# Changes to a nanobody against a Clostridium PilZ domain protein

Target, a PilZ domain protein from Clostridium: MLKNIYKKGQYIYITPEKRHGERASFNLDIHYPRINDESLYEKYKSNKALMKGINISSTGISLLSKVPVKLGDFISFSMRIGNYPSFWCLCEAKWINHMNEHYLVGCEFFSLTMEQINIIKDYVKKSIQIPISDG

Starting nanobody, numbered sequentially along the chain: QVQLVESGGGLVQAGGSLRLSCAASRSISGIILMGWYRQAPGKQRELVADIDDDGSTNYADSVKGRFTIARDNAKNTAYLQMNSLKPEDTAVYYCNAIFAFPFPAFLWGQGTQVTVSS

Structure prediction before any mutation:
């Protein structure tokens, strides 16, 4: 849940509620996401990524989306982390911050295998990003 | 905390140029998009230009060919070069950034006035 939104025309910093686990900066271009199991390719017909994974932890991923997303939407896409084989990832939108054509979406992973969780943990551990640890 | 500070606005004659700057108050990684919006009196705020961390740019049709956005990632600063200014470019210009780490957020500057006299 987002809190402490400051006044218009000033610095806006959205303080999230307590988060689990360490997070790392992430950069994954997502060209063929599905929302609620619907393909978006025909509707948007773009060579550019429709979403970008920008922040990741073992429990969730943050997305920057050019496509509208609603709370509770299920988003699936091909996850690629380093040199590991890609896997289909399913997540649920838990918070959304929308401005003009940009949707910032906080997602929780749904039904990851232990192997997939360990791949993400390994990536986060090797990242040079400053960890965010909220007990 | 991070703040965006705009500078470079002012009064200019039609046909003239201005260069706007927007700097983050501290050096941090995780700014994935920087850009400019503008709002004229009685109108809605509109996108002018943005640039992502890979250098990909997007411009409003009304400014293409006249405005150029650039980004200095080392300084966390975006620049908007505005050439061939017209009276209809008169507006308050707001810097905007999309922040990925420690958590995703939109950041706005306080705005800088650009006035183009005919």
């Amino acid at each position: 849940m987002l809190k402490n939104i400051y006044k218009k025309g000033q610095y806006i910093y959205i303080t999230p509620e307590k988060r689990h686990g360490e997070r790392a900066s992430f950069n994954l271009d997502i060209h063929y996401p599905r929302i609620n199991d619907e393909s978006l390719y025909e509707k948007y017909k773009s060579n550019k990524a429709l979403m970008k994974g920008i922040n990741i932890s073992s429990t969730g991923i943050s997305l920057l989306s050019k496509v509208p997303v609603k709370l509770g939407d299920f988003i699936s896409f091909s996850m690629r982390i380093g040199n590991y084989p890609s896997f289909w990832c399913l997540c649920e939108a838990k918070w959304i911050n929308h401005m003009n054509e940009h949707y910032l979406v906080g997602c929780e992973f749904f039904s990851l295998t232990m192997e997939q969780i360990n791949i993400i943990k390994d990536y986060v551990k090797k990242s040079i990003q400053i960890p965010i640890s909220d007990g | 905390q991070v703040q965006l500070v705009e500078s470079g606005g002012g009064l200019v004659q039609a046909g003239g140029s201005l260069r706007l700057s927007c700097a983050a108050s501290r050096s941090i990684s995780g700014i994935i998009l920087m850009g400019w919006y503008r709002q004229a009196p009685g109108k809605q705020r509109e996108l002018v230009a943005d640039i992502d961390d890979d250098g990909s740019t997007n411009y409003a049709d009304s400014v293409k060919g006249r405005f150029t956005i650039a980004r200095d990632n080392a300084k966390n600063t975006a620049y908007l070069q505005m050439n061939s200014l017209k009276p209809e470019d008169t507006a308050v210009y707001y810097c905007n950034a999309i922040f990925a780490f420690p958590f995703p957020a939109f950041l706005w500057g306080q705005g800088t006035q650009v006035t183009v006299s005919s």

All structures and effects described here come from computer prediction, and none has been measured.

## 1. P102S, P104I and F106L

The starting binder, which has no reliably modelled position on the target, is altered in CDR3 by P102S, P104I and F106L. Its predicted grip is thereby tightened, and this variant becomes the current lead.

S102 rests against target R23. I104 forms backbone hydrogen bonds with target I14 and T15 and touches I54, while L106 pairs its backbone with target I12 and touches M99. Replacing proline frees a backbone NH, which may help CDR3 lie along the target like an extra strand, but no change is tested alone.

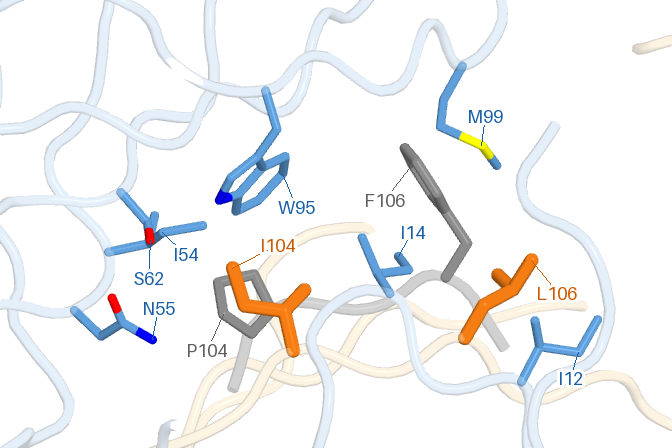
P104I and F106L near target I12, I14, I54 and M99, with old side chains gray, new ones orange and target residues blue. Throughout, dashed lines are the polar contacts of just the one model drawn; some don't hold up in repeat predictions, and the text doesn't count them.

## 2. F101N

F101 in CDR3 contacts the target through a backbone hydrogen bond to N55. Assuming the binder acquires F101N, the complex is predicted to be more stable, and the change is kept.

N101 makes the same bond, so the contacts do not explain the gain. A small polar residue may suit this spot better than a ring with no steady partner.

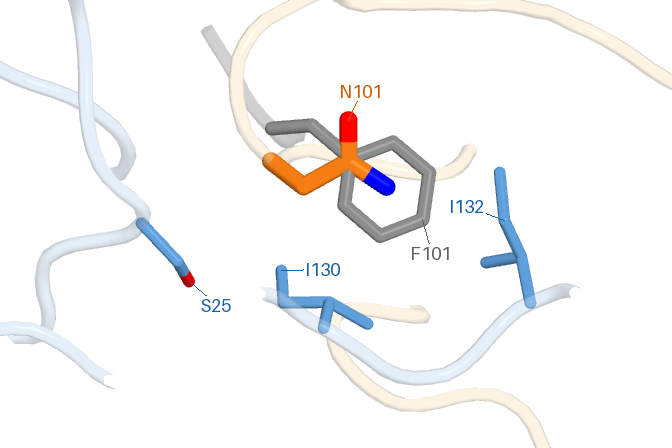
F101N with target S25, I130 and I132.

## 3. I32K

I32 in CDR1 lies against target I54 and L64. Put simply, I32K is predicted to make this binder stick far less tightly, and it is discarded.

K32 still touches I54 and hydrogen bonds to the target F26 backbone, but loses L64. Binder D52 and D54 give up their salt bridges to target K66, with D54 turning to target K52. A charged side chain probably fits this hydrophobic patch poorly and disturbs neighboring CDR2.

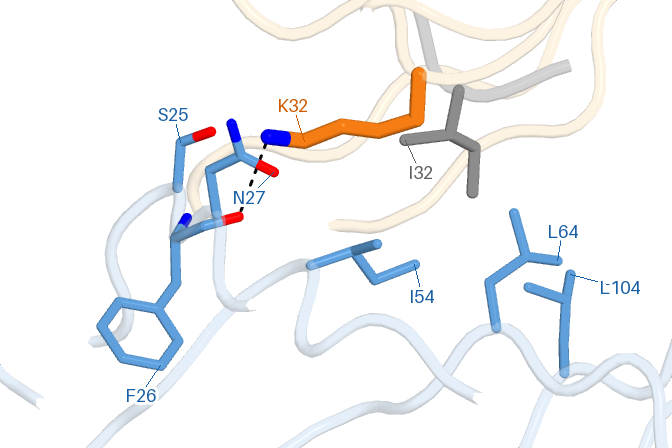
I32K with target F26, I54 and L64.

## 4. I104Y

Binder I104 pairs its backbone with target I14 and nestles among I14, T15 and I54. The binder is altered by I104Y. Its predicted grip is thereby greatly loosened, and I104 stays.

The variant cannot be placed on the target with confidence. The tyrosine ring is probably too bulky for the space that isoleucine fills.

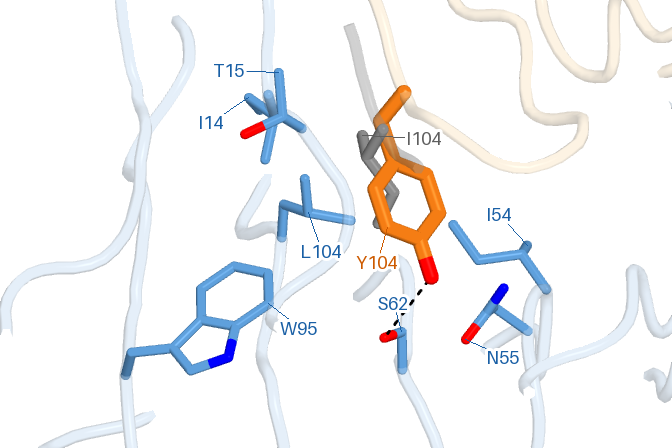
I104Y with target I14, T15, I54 and W95.

## 5. A105I

A105 in CDR3 touches target Y13. Assuming the binder acquires A105I, the modelled complex is more stable, and this variant becomes the current lead.

I105 reaches both Y11 and Y13 on the target strand. Binder Q1 gains a hydrogen bond to the target K8 backbone, while binder I98 loses contact with target L104. Isoleucine likely covers more of the two rings, and its β-branched shape favors an extended backbone.

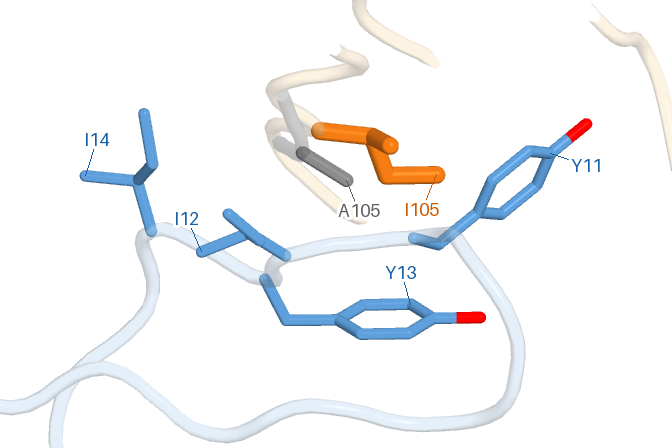
A105I with target Y11 and Y13.

## 6. A100Q

A100 in CDR3 sits against target I54, and its backbone hydrogen bonds to target S25. Put simply, A100Q is expected to make the binder stick much less tightly, so alanine is retained.

No dependable binding arrangement emerges. There may be too little room beside I54 for a long polar side chain.

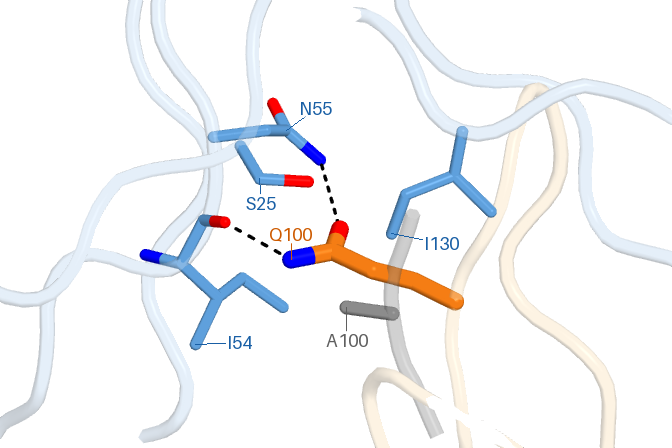
A100Q with target S25, I54 and N55.

## 7. L33R, F99W and F103I

L33 in CDR1 touches target H102, while F99 and F103 in CDR3 lie against target Y11 and Y13, respectively. The binder is altered by L33R, F99W and F103I. Its computed grip is thereby sharply loosened, and none is adopted.

The binder's placement becomes uncertain. The added charge at 33 or the larger ring at 99 could be responsible, but the three effects cannot be separated.

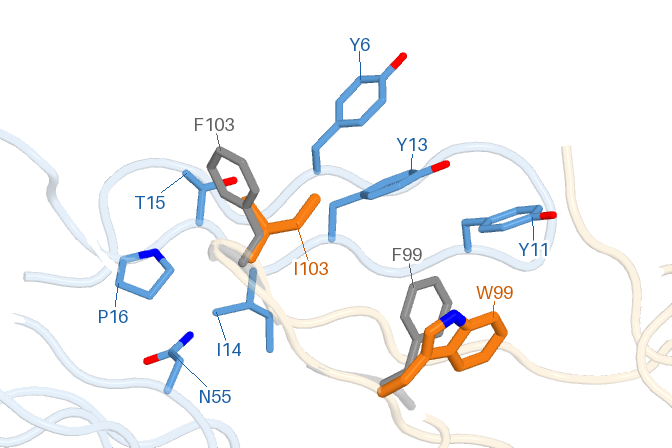
F103I and F99W with target Y6, Y11 and Y13.

## 8. F103G

Binder F103 leans on target Y13. Assuming the binder acquires F103G, the complex is predicted to be about as stable as before, and the current lead stands.

G103 gives up Y13 and forms a backbone hydrogen bond to target N55, while binder L106 loses side-chain contact with target I12. The ring appears dispensable, perhaps because the new bond compensates.

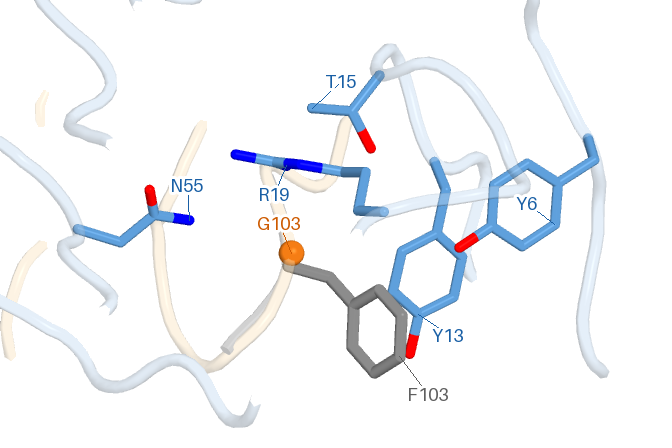
F103G with target Y13 and N55.

## 9. S56T, N58D and F99R

In CDR2, S56 hydrogen bonds to target K66 and N58 touches target E101; in CDR3, F99 meets target Y11. Put simply, S56T, N58D and F99R together make the binder stick far less tightly in the prediction, and all are dropped.

The model finds no convincing complex. D58 could repel target E101, and R99 removes an aromatic partner for Y11, but neither explanation is tested separately.

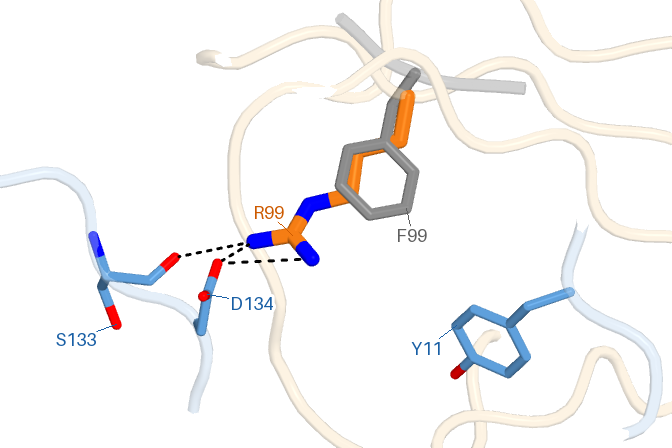
F99R with target Y11, S133 and D134.

## 10. S56D

The hydroxyl-bearing S56 in CDR2 hydrogen bonds to target K66. The binder is altered by S56D. Its predicted grip is thereby tightened, and this variant becomes the current lead.

D56 forms salt bridges with target K48 and K66. Binder D54 leaves those lysines for target K52, although this brings it near the like-charged target D29. A carboxylate between two lysines probably offers more than a neutral hydroxyl, enough to outweigh that repulsion.

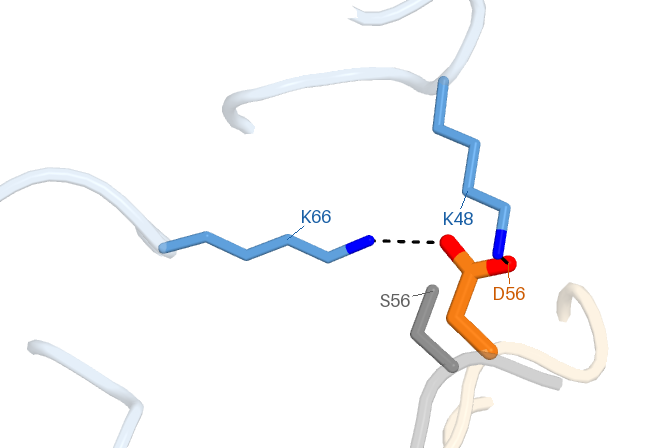
S56D with target K48 and K66.

## 11. G30N

G30 in CDR1 has no consistent contact with the target. Assuming the binder acquires G30N, the expected stability of the complex is essentially unchanged, and glycine stays.

N30 hydrogen bonds to target S25 and to the target I54 backbone. Such bonds may do little more than replace those that the same groups make with water.

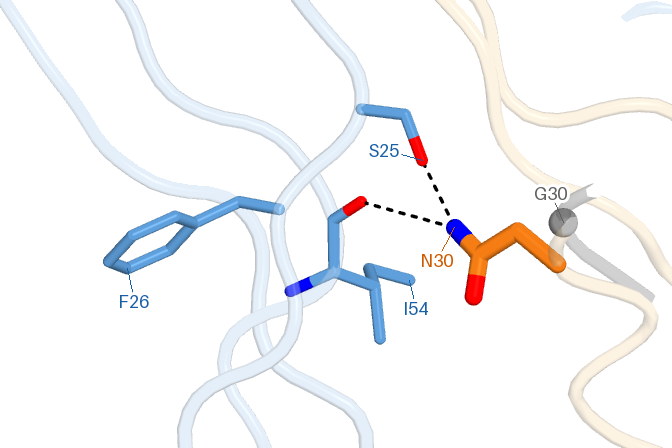
G30N with target S25, F26 and I54.

## 12. I32V, I98L and L106P

Binder I32 touches target I54, and I98 in CDR3 touches target M99. Binder L106 pairs its backbone with target I12 and contacts I12 and I14. Put simply, I32V, I98L and L106P are predicted to make the binder stick much less tightly, and the set is rejected.

The variant has no well-defined position on the target. L106P is a plausible cause, since proline lacks the NH used in strand pairing, although the other changes may contribute.

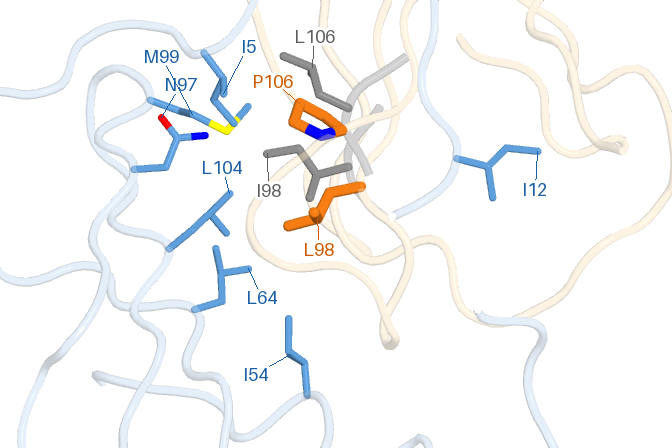
L106P and I98L with target I12, L64 and M99.

## 13. L33N, S102D and I104Q

Binder L33 touches target H102, and S102 touches target R23. In the current lead, I104 pairs with the target I14 backbone and sits among target T15, I54, W95 and L104. The binder is altered by L33N, S102D and I104Q. Its modelled grip is thereby greatly loosened, and none is carried forward.

The binding geometry is no longer predicted reliably. A polar amide in the largely hydrophobic pocket around binder position 104 is a likely cost, though it is not isolated here.

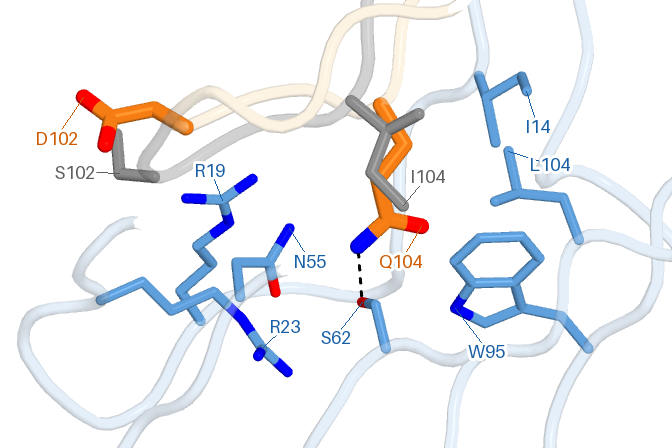
I104Q and S102D with target I14, R23, W95 and L104.

## 14. I98L

Binder I98 rests against target M99. Assuming the binder acquires I98L alone, the complex is computed to be roughly as stable as before, and I98 is retained.

L98 touches target L64 instead, apparently trading one hydrophobic contact for a comparable one. This suggests that the loss in variant 12 arises mainly from I32V, L106P or both.

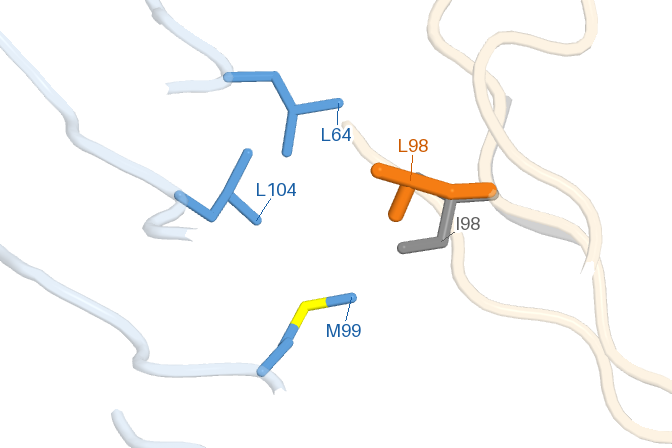
I98L with target L64, M99 and L104.

## 15. I105L

Binder I105 spans target Y11 and Y13. Put simply, I105L is predicted to make the binder stick less tightly, so isoleucine stays.

L105 touches only Y13. Binder F99 also loses target Y11, and binder Q1 loses its hydrogen bonds to the target K8 and Q10 backbones. Since neither alanine nor leucine reaches Y11, the shape of isoleucine seems to matter beyond its hydrophobicity.

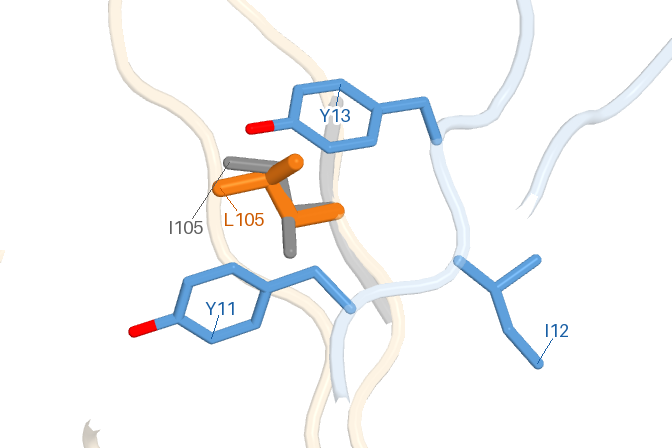
I105L with target Y11, I12 and Y13.

## 16. I104T

Binder I104 is backbone-paired with target I14 and surrounded by target T15, I54, W95 and L104. The binder is altered by I104T. Its predicted grip is thereby sharply loosened, and the current lead stands.

T104 keeps the backbone pairing, touches I14 and hydrogen bonds to target N55, but loses the other pocket contacts. The salt bridge from binder D52 to target K66 also disappears. Threonine is probably too small and polar; together with I104Y, this points to a pocket suited to a medium-sized aliphatic residue.

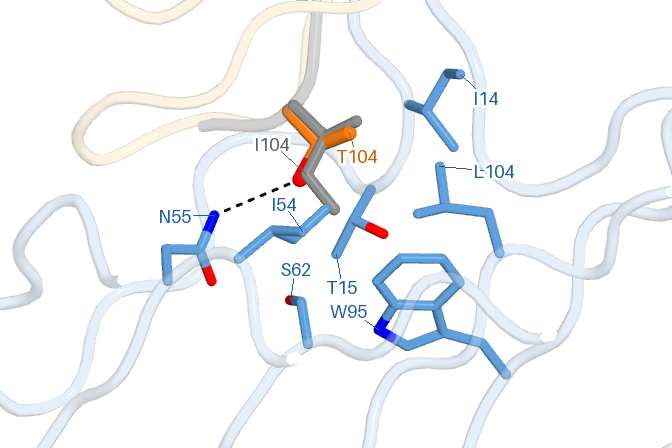
I104T with target I14, I54, N55, W95 and L104.

## 17. D53N, I98V and N101D

D53 in CDR2 forms a salt bridge with target K52, binder I98 touches target M99, and the binder N101 backbone hydrogen bonds to target N55. Assuming the binder acquires D53N, I98V and N101D, the complex is predicted to be less stable, and the changes are not kept.

N53 only grazes K52, while V98 still meets M99. D101 keeps the N55 bond and adds contact with target I132, and binder L106 loses target I14. The missing salt bridge is a reasonable suspect, but the changes are assessed only together.

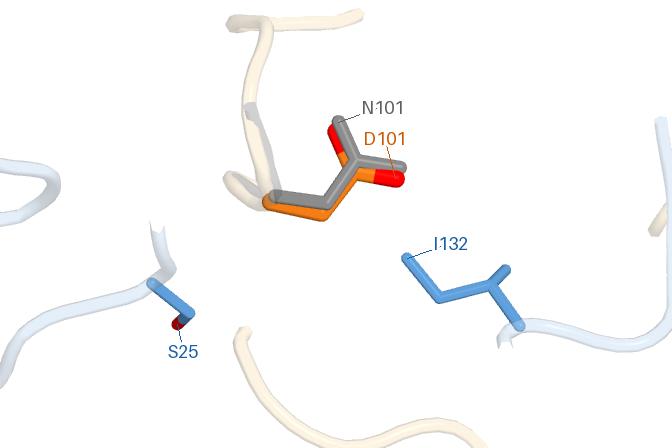
N101D with target S25 and I132.

## The resulting design and what the target favors

The best design overall is variant 10, which carries S56D, F101N, P102S, P104I, A105I and F106L. Its interface is modelled with confidence, and it is predicted to bind far better than the starting nanobody.

Final sequence: QVQLVESGGGLVQAGGSLRLSCAASRSISGIILMGWYRQAPGKQRELVADIDDDGDTNYADSVKGRFTIARDNAKNTAYLQMNSLKPEDTAVYYCNAIFANSFIILLWGQGTQVTVSS

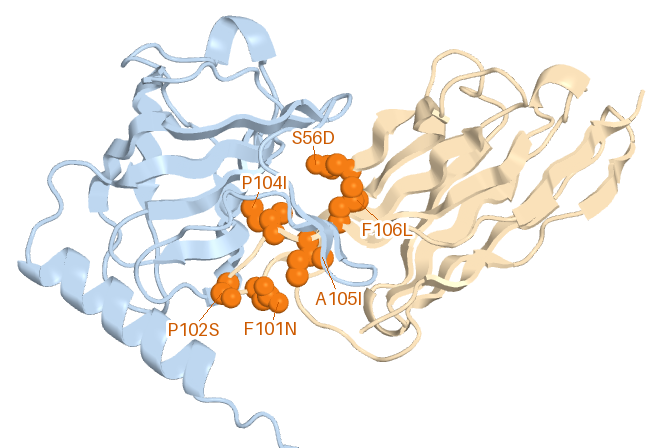
The whole final complex, with the target pale blue, the binder pale orange and side chains that differ from the start as orange spheres.

The predictions favor an extended CDR3 in which binder positions 104 and 106 pair their backbones with target I14 and I12. Isoleucine is the best residue tried at 104, filling the pocket lined by target T15, I54, W95 and L104, and at 105, covering target Y11 and Y13. Binder position 100 favors a small side chain, 101 asparagine over phenylalanine, and 32 a hydrophobic residue against target I54.

In CDR2, the predictions favor acidic residues facing target K48, K52 and K66, with the clearest evidence for D56. Binder positions 30, 98 and 103 tolerate the single changes tried, without benefit.

The changes to avoid are a bulky or polar residue at binder position 104, leucine at 105, glutamine at 100 and lysine at 32. Proline in the paired segment and loss of the charge at 53 also look unfavorable, although that evidence comes only from combined changes.